The target is a (2Fe-2S) ferredoxin domain-containing protein from Paenibacillus pinisoli.

Target sequence: MMDSLEKHVFICDGICCVKKGDAHEVIAAFREELKATGMAAKIKVSEVRCMSRCADAGSMVVYPEGVWYQGVSTDDVREIVQQHFIEDRPVQERVAYSLSEEGKFVRSPLFPSDETIV

Starting nanobody, numbered sequentially along the chain: QVQLVESGGGLVQAGASLRLSCAASGSLVNIENNIMGWYRQAPGKQRELVAAIFNGVDTTNYADSVKGRFTISRDRAKNMVYLQMNSLKPEDTAVYYCNFQYFSSYTLYSSWGQGTQVTVSS

The predicted pose of the binder on its target:
Amino acid sequence: MMDSLEKHVFICDGICCVKKGDAHEVIAAFREELKATGMAAKIKVSEVRCMSRCADAGSMVVYPEGVWYQGVSTDDVREIVQQHFIEDRPVQERVAYSLSEEGKFVRSPLFPSDETIV
Amino acid sequence: QVQLVESGGGLVQAGASLRLSCAASGSLVNIENNIMGWYRQAPGKQRELVAAIFNGVDTTNYADSVKGRFTISRDRAKNMVYLQMNSLKPEDTAVYYCNFQYFSSYTLYSSWGQGTQVTVSS
């Protein structure tokens, strides 16, 4: 079954992402949208407790591309599934970190500099 | 491809204002989602972010050192980005570079302008 996957999505369900956002509802919305669009066999969703990105609460990481989203809410789900998962174009306004052509993680200039505590 | 041309730099006295302009052109300039921004580099220092603006919605961000003094704005029809620099200080002296960032697939690409010199004398 893993050999049919195109992407692996890790969605934070830790305390910060639950309290600041609706992490459990976001995860449920992604699973429903993947089923509705026929993508459930291609996109694996894993819930993770903490990815040490509490300043970017509502955190979600997409592999293999290395796109790290921040502030993801249920309102973003359809756009991310359609634009990123199906059309392979990240939703840039929500991207906190991504990989450059040199393979380095680059902080989005749309968000304050990352002086992460944890 | 995207080509960026900066203009509007110069020598001014502390407390003065300048407006920088950046014209974007080329085959990829009409990519729906992109970020344009201004970076600066003083001699012997690393290039640092000054201000950025998202093309899809006018979401902006500023370095703490320029908040309240600098304003980034854009003209989508002309593919122009501007940096209004008020209350200039000698510490603002640098080469200012325009930047255009976009995704091709899931890889982030950057294009840079040649830079325009801003010199603020005391």

All structures here are computed, and each binding outcome is a prediction from the modeled interface, not a measurement.

## Round 1

Carrying Asn61Asp, Ser105Tyr and Leu108Ile, the binder is predicted to bind far worse than its parent sequence, the starting design. In the parent, CDR2's Asn61 hydrogen-bonds to the target backbone at Pro109 and Phe111. In CDR3, Ser105 bonds to target Asp88, and Leu108 pairs backbones with target Leu99 and Glu101. The variant cannot be placed reliably. Aspartate lacks asparagine's side-chain donor and tyrosine adds bulk, so either could be responsible.

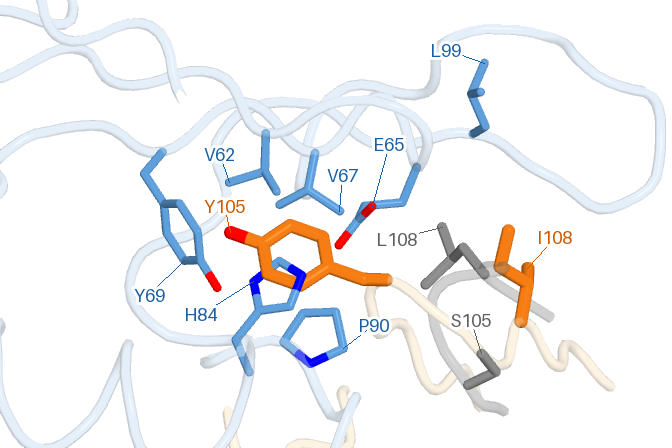
Leu108Ile and Ser105Tyr laid onto the parent's pose near target Glu65, Pro90 and Leu99, with old side chains gray, new ones orange and target residues blue. Dashes in these pictures mark polar contacts in a single prediction; a bond that most other predictions lack is treated as absent in the text.

## Round 2

With Phe54Gly, the predicted grip on the target tightens. The CDR2 ring lay against target Gln92, Glu93 and Leu110, whereas glycine only grazes the latter two. However, the backbones of binder Asn55 and Gly56 now hydrogen-bond to target Glu93, suggesting that glycine lets the loop settle around the carboxylate. This becomes the parent sequence.

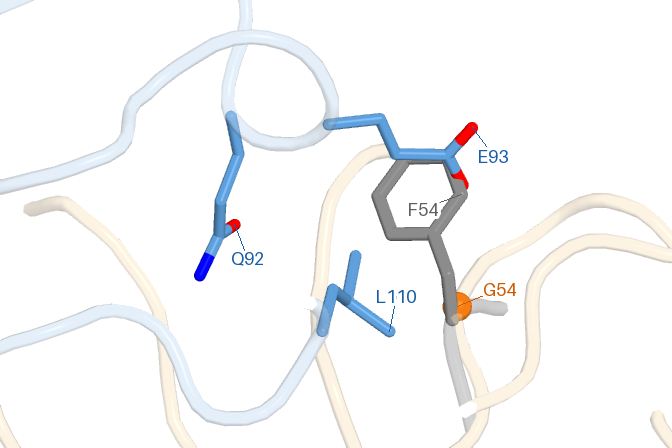
Phe54Gly beside target Gln92, Glu93 and Leu110.

## Round 3

As a result of Asn34His, Ser105Ala and Tyr109Arg, predicted affinity is lost. Binder position 34 stays marginal, Ala105 gives up the bond to target Asp88, and Arg109 forms a salt bridge with target Glu101. Binder Asn33 gains bonds to the target backbone, but binder Leu108 loses its pairing with target Glu101, which may outweigh the gains.

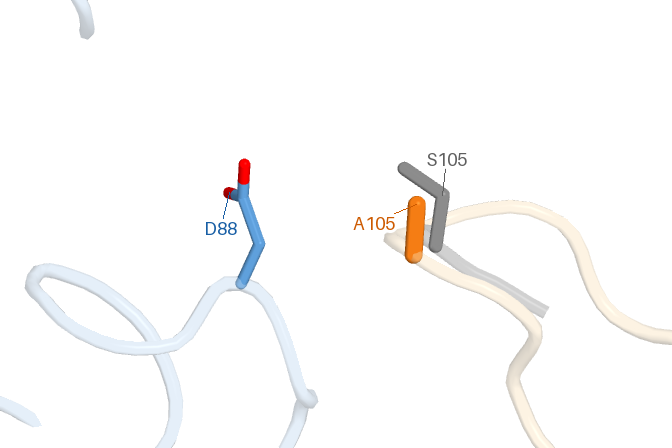
Ser105Ala beside target Asp88.

## Round 4

The binder bearing Gly54Met, Asn55Arg and Phe103Ile is predicted to underperform the parent sequence. Met54 restores the ring's former contacts, and Ile103 in CDR3 still covers target Pro90, Gln92, Val95 and Ser98. Arg55 forms a salt bridge with target Glu93, but the backbone bonds from binder positions 55 and 56 disappear, apparently a poor exchange.

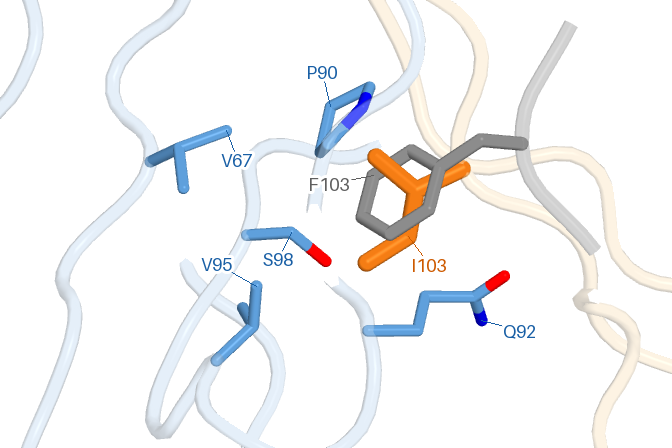
Phe103Ile among target Pro90, Gln92, Val95 and Ser98.

## Round 5

After Ile31Asp, Ser105Gly and Thr107Arg, predicted affinity is higher. Asp31 in CDR1 just reaches target Arg89, a complementary charge. Arg107 lies along target Leu99 and Ser100, where threonine touched Glu101. Gly105 gives up the bond to target Asp88, while binder Asn33 gains bonds to the target backbone at Pro90 and Gln92. Credit cannot be divided, and all three edits enter the parent sequence.

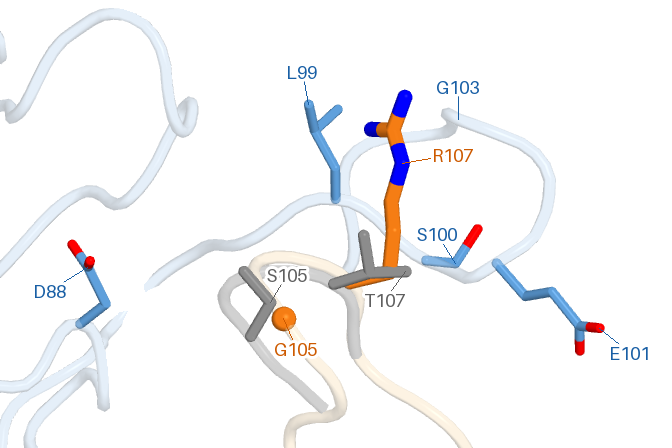
Thr107Arg and Ser105Gly with target Asp88, Leu99, Ser100 and Glu101.

## Round 6

Carrying Asn34Gln, Asn55Gly and Val57Ile, the binder is expected to bind worse than the parent sequence. Gly55 loses the backbone bond to target Glu93, and the other new side chains only skim the surface. Binder Asn33 and Gln101 also lose their bonds to target Gln92, so the cost probably lies in a thinner polar network.

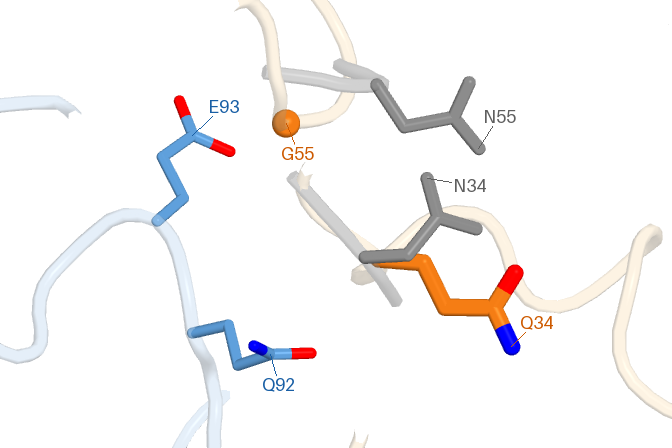
Asn55Gly and Asn34Gln near target Gln92 and Glu93.

## Round 7

With Gly54Phe, Gln101Glu and Ser110Ala, the modeled grip neither tightens nor loosens. Binder Glu101 keeps glutamine's contacts, and Ala110 stays off the target. The ring returns to target Gln92, Glu93 and Leu110, and a bond from binder Thr59 to target Glu93 replaces those from the loop backbone. CDR2 seems to have two workable arrangements. The parent sequence stays.

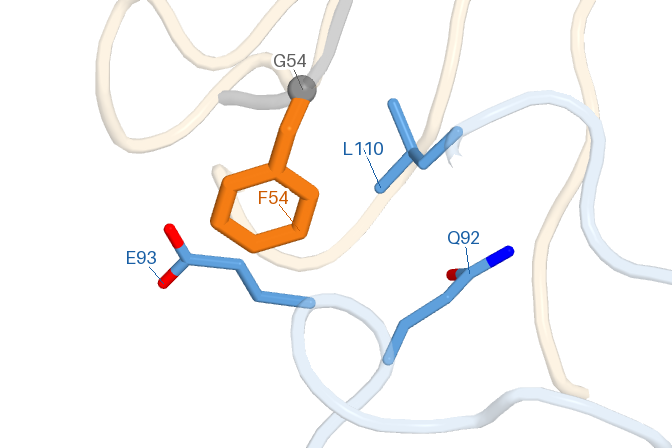
Gly54Phe against target Gln92, Glu93 and Leu110.

## Round 8

As a result of Gly56Asn, Phe103Tyr and Tyr106Ile, computed affinity falls. Asn56 keeps its backbone bond to target Glu93. Tyr103 bonds to target Ser98 but leaves Val95. At the CDR3 tip, Tyr106 hydrogen-bonded to target Lys7 and Asp88, whereas isoleucine, with no polar group, only touches Glu65. Either loss could matter.

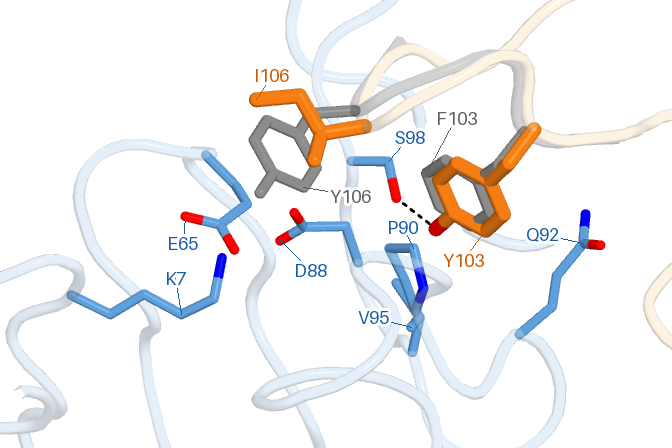
Phe103Tyr and Tyr106Ile with target Lys7, Glu65, Asp88, Val95 and Ser98.

## Round 9

The binder bearing Thr60Tyr, Phe103Tyr and Gly105Ile is predicted to fall far short of the parent sequence. Position 60 in CDR2 remains peripheral. Tyr103 again leaves target Val95, this time touching Val67, and Ile105 loses glycine's light contact with target Asp88 and Pro90. A branched side chain may distort this part of CDR3, though the contacts hardly explain so large a drop.

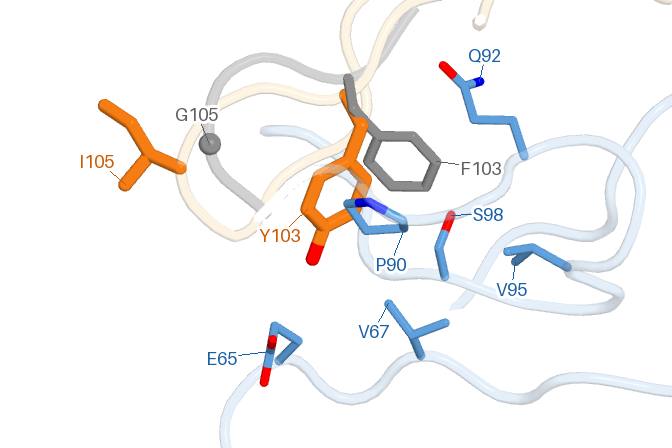
Phe103Tyr and Gly105Ile near target Val67, Pro90 and Val95.

## Round 10

After Gln101Met, Gly105Asp and Leu108Lys, predicted affinity is much lower. Met101 still touches target Pro109 but loses the backbone bond to Gln92. Lys108 keeps its backbone pairing and reaches target Gln92. Asp105 makes no lasting contact, possibly because target Asp88 repels it.

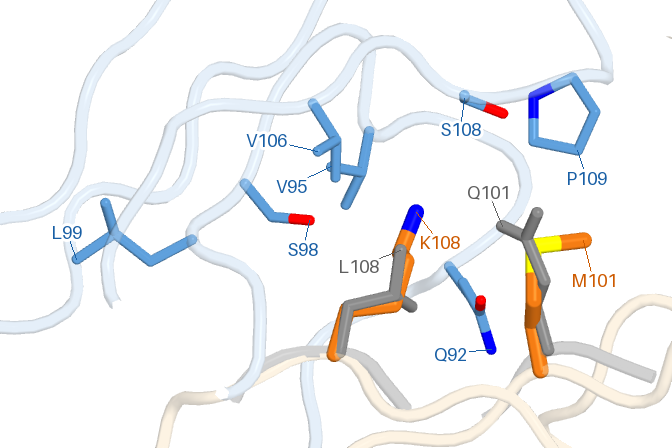
Leu108Lys and Gln101Met near target Gln92, Leu99, Val106 and Pro109.

## Round 11

Carrying Tyr109Arg, the binder is predicted to bind like the parent sequence, which is retained. Arginine rests against target Glu101 as tyrosine did and adds a salt bridge. Such a pair may only repay the cost of shedding water. This edit is therefore unlikely to explain round 3 alone.

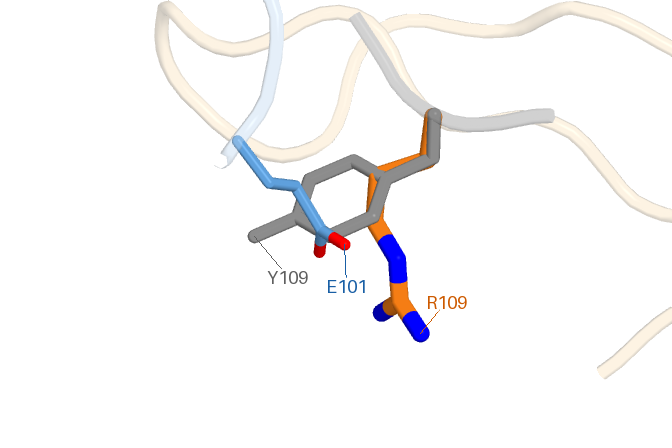
Tyr109Arg beside target Glu101.

## Round 12

With Ala52Tyr, Gly54Ser and Phe103Tyr, the predicted grip loosens. Tyr52 extends from target Pro109 to Leu110, and Ser54 sits closer against target Glu93 and Leu110. Yet framework Leu49 loses target Pro109, and binder Asp58 approaches the like charge of target Glu93, suggesting that added bulk displaces CDR2. Tyr103 again trades target Val95 for a bond to Ser98.

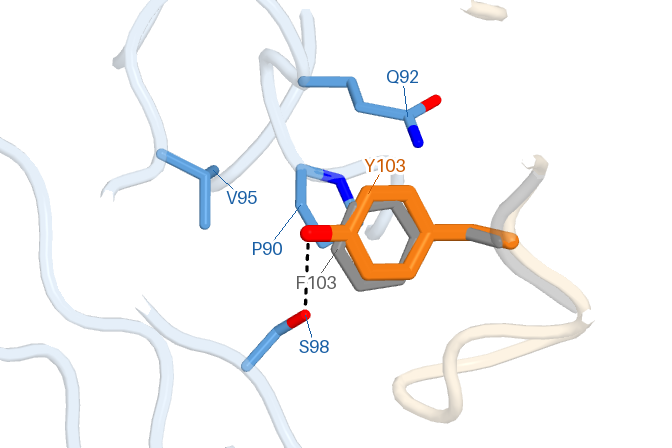
Phe103Tyr among target Pro90, Gln92, Val95 and Ser98.

## Round 13

As a result of Asn33Tyr, Tyr106Trp and Tyr109Leu, some predicted affinity is lost. Tyr33 reaches target Gln83 and Arg89 but abandons the backbone at Pro90 and Gln92. Trp106 keeps a bond to target Asp88 and loses the one to Lys7, while Leu109 still touches target Glu101. The larger rings seem not to compensate for the bonds they displace.

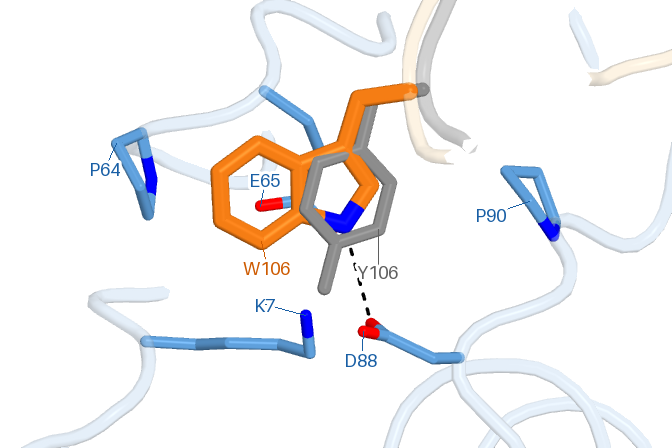
Tyr106Trp with target Lys7, Pro64, Glu65 and Asp88.

## Round 14

The binder bearing Gly56Gln, Phe103Trp and Tyr109Gln is expected to underperform the parent sequence. Gln56 adds a bond to target Glu79, Gln109 bonds to target Glu101, and binder Asp31 forms a salt bridge with target Arg89. Trp103, however, reaches target Val67 while leaving Gln92 and Val95. A poorer fit there may outweigh the polar gains.

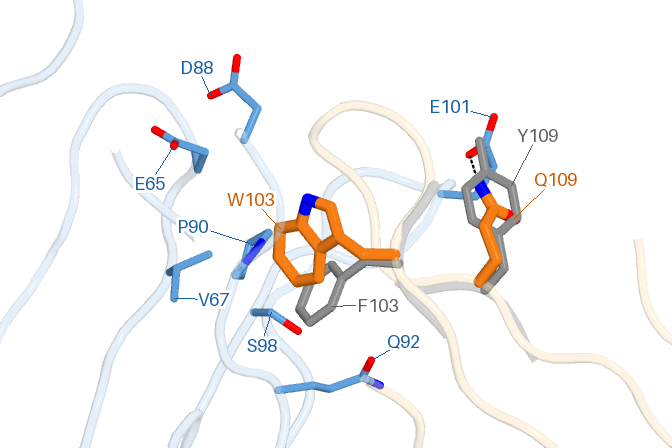
Phe103Trp and Tyr109Gln with target Val67, Pro90, Gln92, Ser98 and Glu101.

## Round 15

After Ile53Leu, Asn61Ala and Leu108Pro, predicted affinity is about the same. Leu53 remains marginal. Ala61 loses the bond to target Pro109 but nestles against Leu110 and Pro112. Pro108, lacking a backbone NH, gives up strand pairing and lies across target Ser98, Leu99, Ser100 and Val106. Close packing can apparently substitute for these hydrogen bonds. The parent sequence stands.

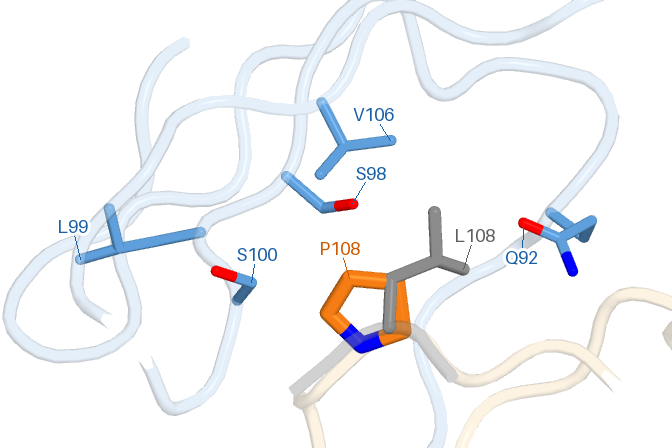
Leu108Pro against target Ser98, Leu99, Ser100 and Val106.

## Round 16

Carrying Gly54Phe, Val57Gly and Tyr102Trp, the binder is predicted to bind better than the parent sequence, and replaces it. As in round 7, the ring covers target Gln92, Glu93 and Leu110, and binder Thr59 takes over bonding to target Glu93. Gly57 and Trp102 only brush the target, so the contacts do not explain the gain. Glycine may ease the CDR2 turn, or tryptophan may steady CDR3.

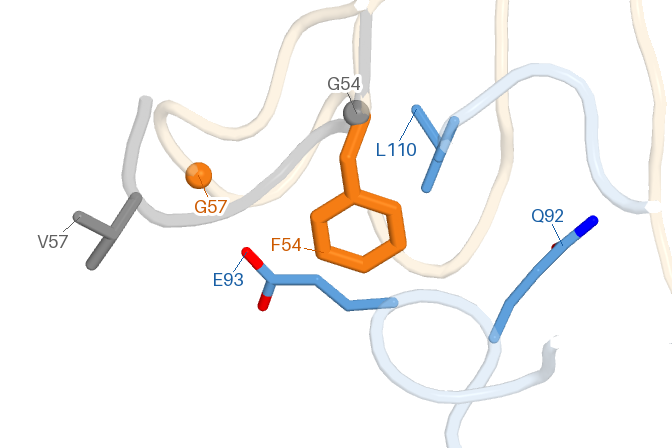
Gly54Phe and Val57Gly near target Gln92, Glu93 and Leu110.

## Round 17

With Leu28Ile, the computed grip is essentially unchanged. Neither side chain makes steady contact with the target from this CDR1 position, so a conservative swap plausibly matters little. The edit is not kept.

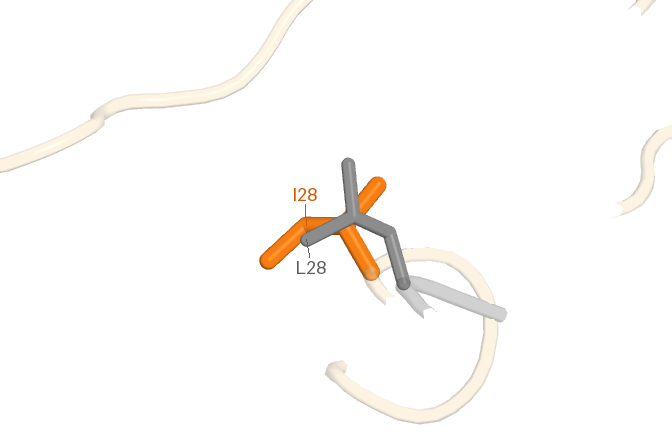
Leu28Ile, with no target residue close enough to draw.

## Round 18

As a result of Phe54Arg, Tyr106Asn and Arg107Tyr, predicted affinity drops sharply. Arg54 forms a salt bridge with target Glu93 but leaves Gln92 and Leu110. The shorter Asn106 no longer reaches target Lys7 or Asp88, and Tyr107 loses arginine's bond to the backbone of target Ser100. The damage may be shared between the two loops.

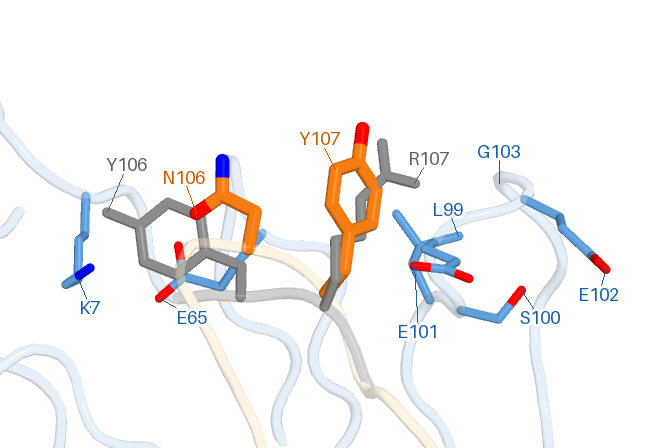
Arg107Tyr and Tyr106Asn with target Lys7, Glu65, Leu99, Ser100 and Glu101.

## Round 19

The binder bearing Asn30Ser, Tyr109Arg and Ser110Glu is predicted to perform like the parent sequence, which stays. Binder positions 30 and 110 remain off the target. Arg109 again adds a salt bridge with target Glu101 without evident benefit.

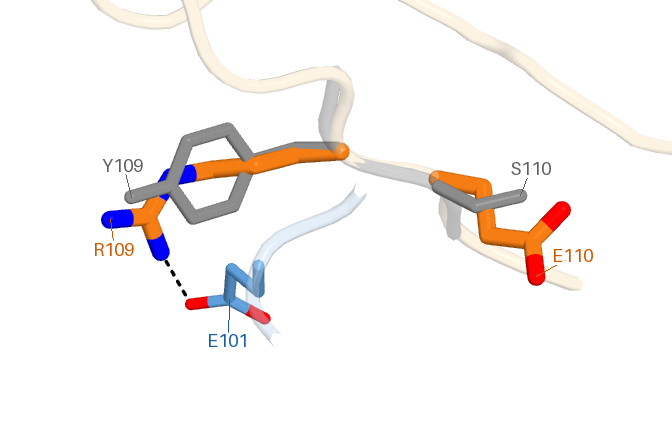
Tyr109Arg and Ser110Glu with target Glu101.

## What the predictions favor

The best design comes from round 16, with a confidently modeled interface and predicted binding far better than the start. It carries Ile31Asp, Val57Gly, Tyr102Trp, Ser105Gly and Thr107Arg, with Phe54 restored.

Final sequence: QVQLVESGGGLVQAGASLRLSCAASGSLVNDENNIMGWYRQAPGKQRELVAAIFNGGDTTNYADSVKGRFTISRDRAKNMVYLQMNSLKPEDTAVYYCNFQWFSGYRLYSSWGQGTQVTVSS

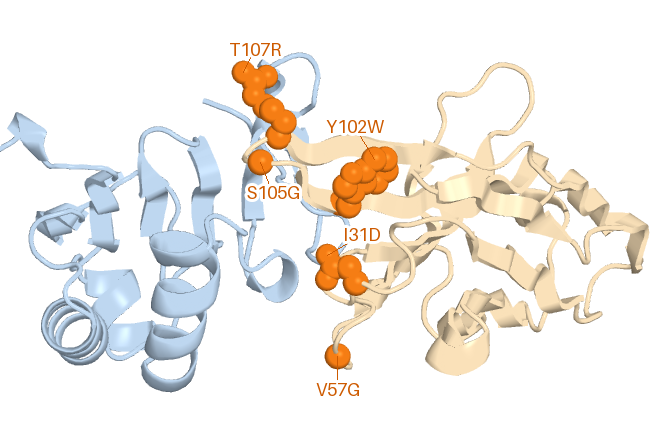
The final complex, with the target pale blue, the binder pale orange and side chains that differ from the start as orange spheres.

Most edits come in groups, so preferences at single positions are inferences. The predictions favor nonpolar cover for target Pro109 and Leu110, supplied by binder Ile35, Leu49, Ala52 and Phe54. Glycine also works at position 54, where it lets the loop backbone engage target Glu93. Binder Phe103 suits the patch of target Pro90, Gln92, Val95 and Ser98, and every variant replacing it is predicted to bind worse.

Around this core, the models favor well-placed hydrogen bonds: binder Asn33 to the target backbone at Pro90 and Gln92, Thr59 to target Glu93, Tyr106 to target Lys7, and Arg107 to the backbone of target Ser100. Binder Asn61 and Leu108 also bond to the target backbone, although alanine and proline are tolerated there together.

The predictions argue for glycine at binder position 105 and against bulk or negative charge there. They also discourage larger rings at binder positions 33, 52, 103 and 106. Added salt bridges to target Glu93 or Glu101 accompany no predicted gain, so they are a poor reason to sacrifice packing or backbone bonds.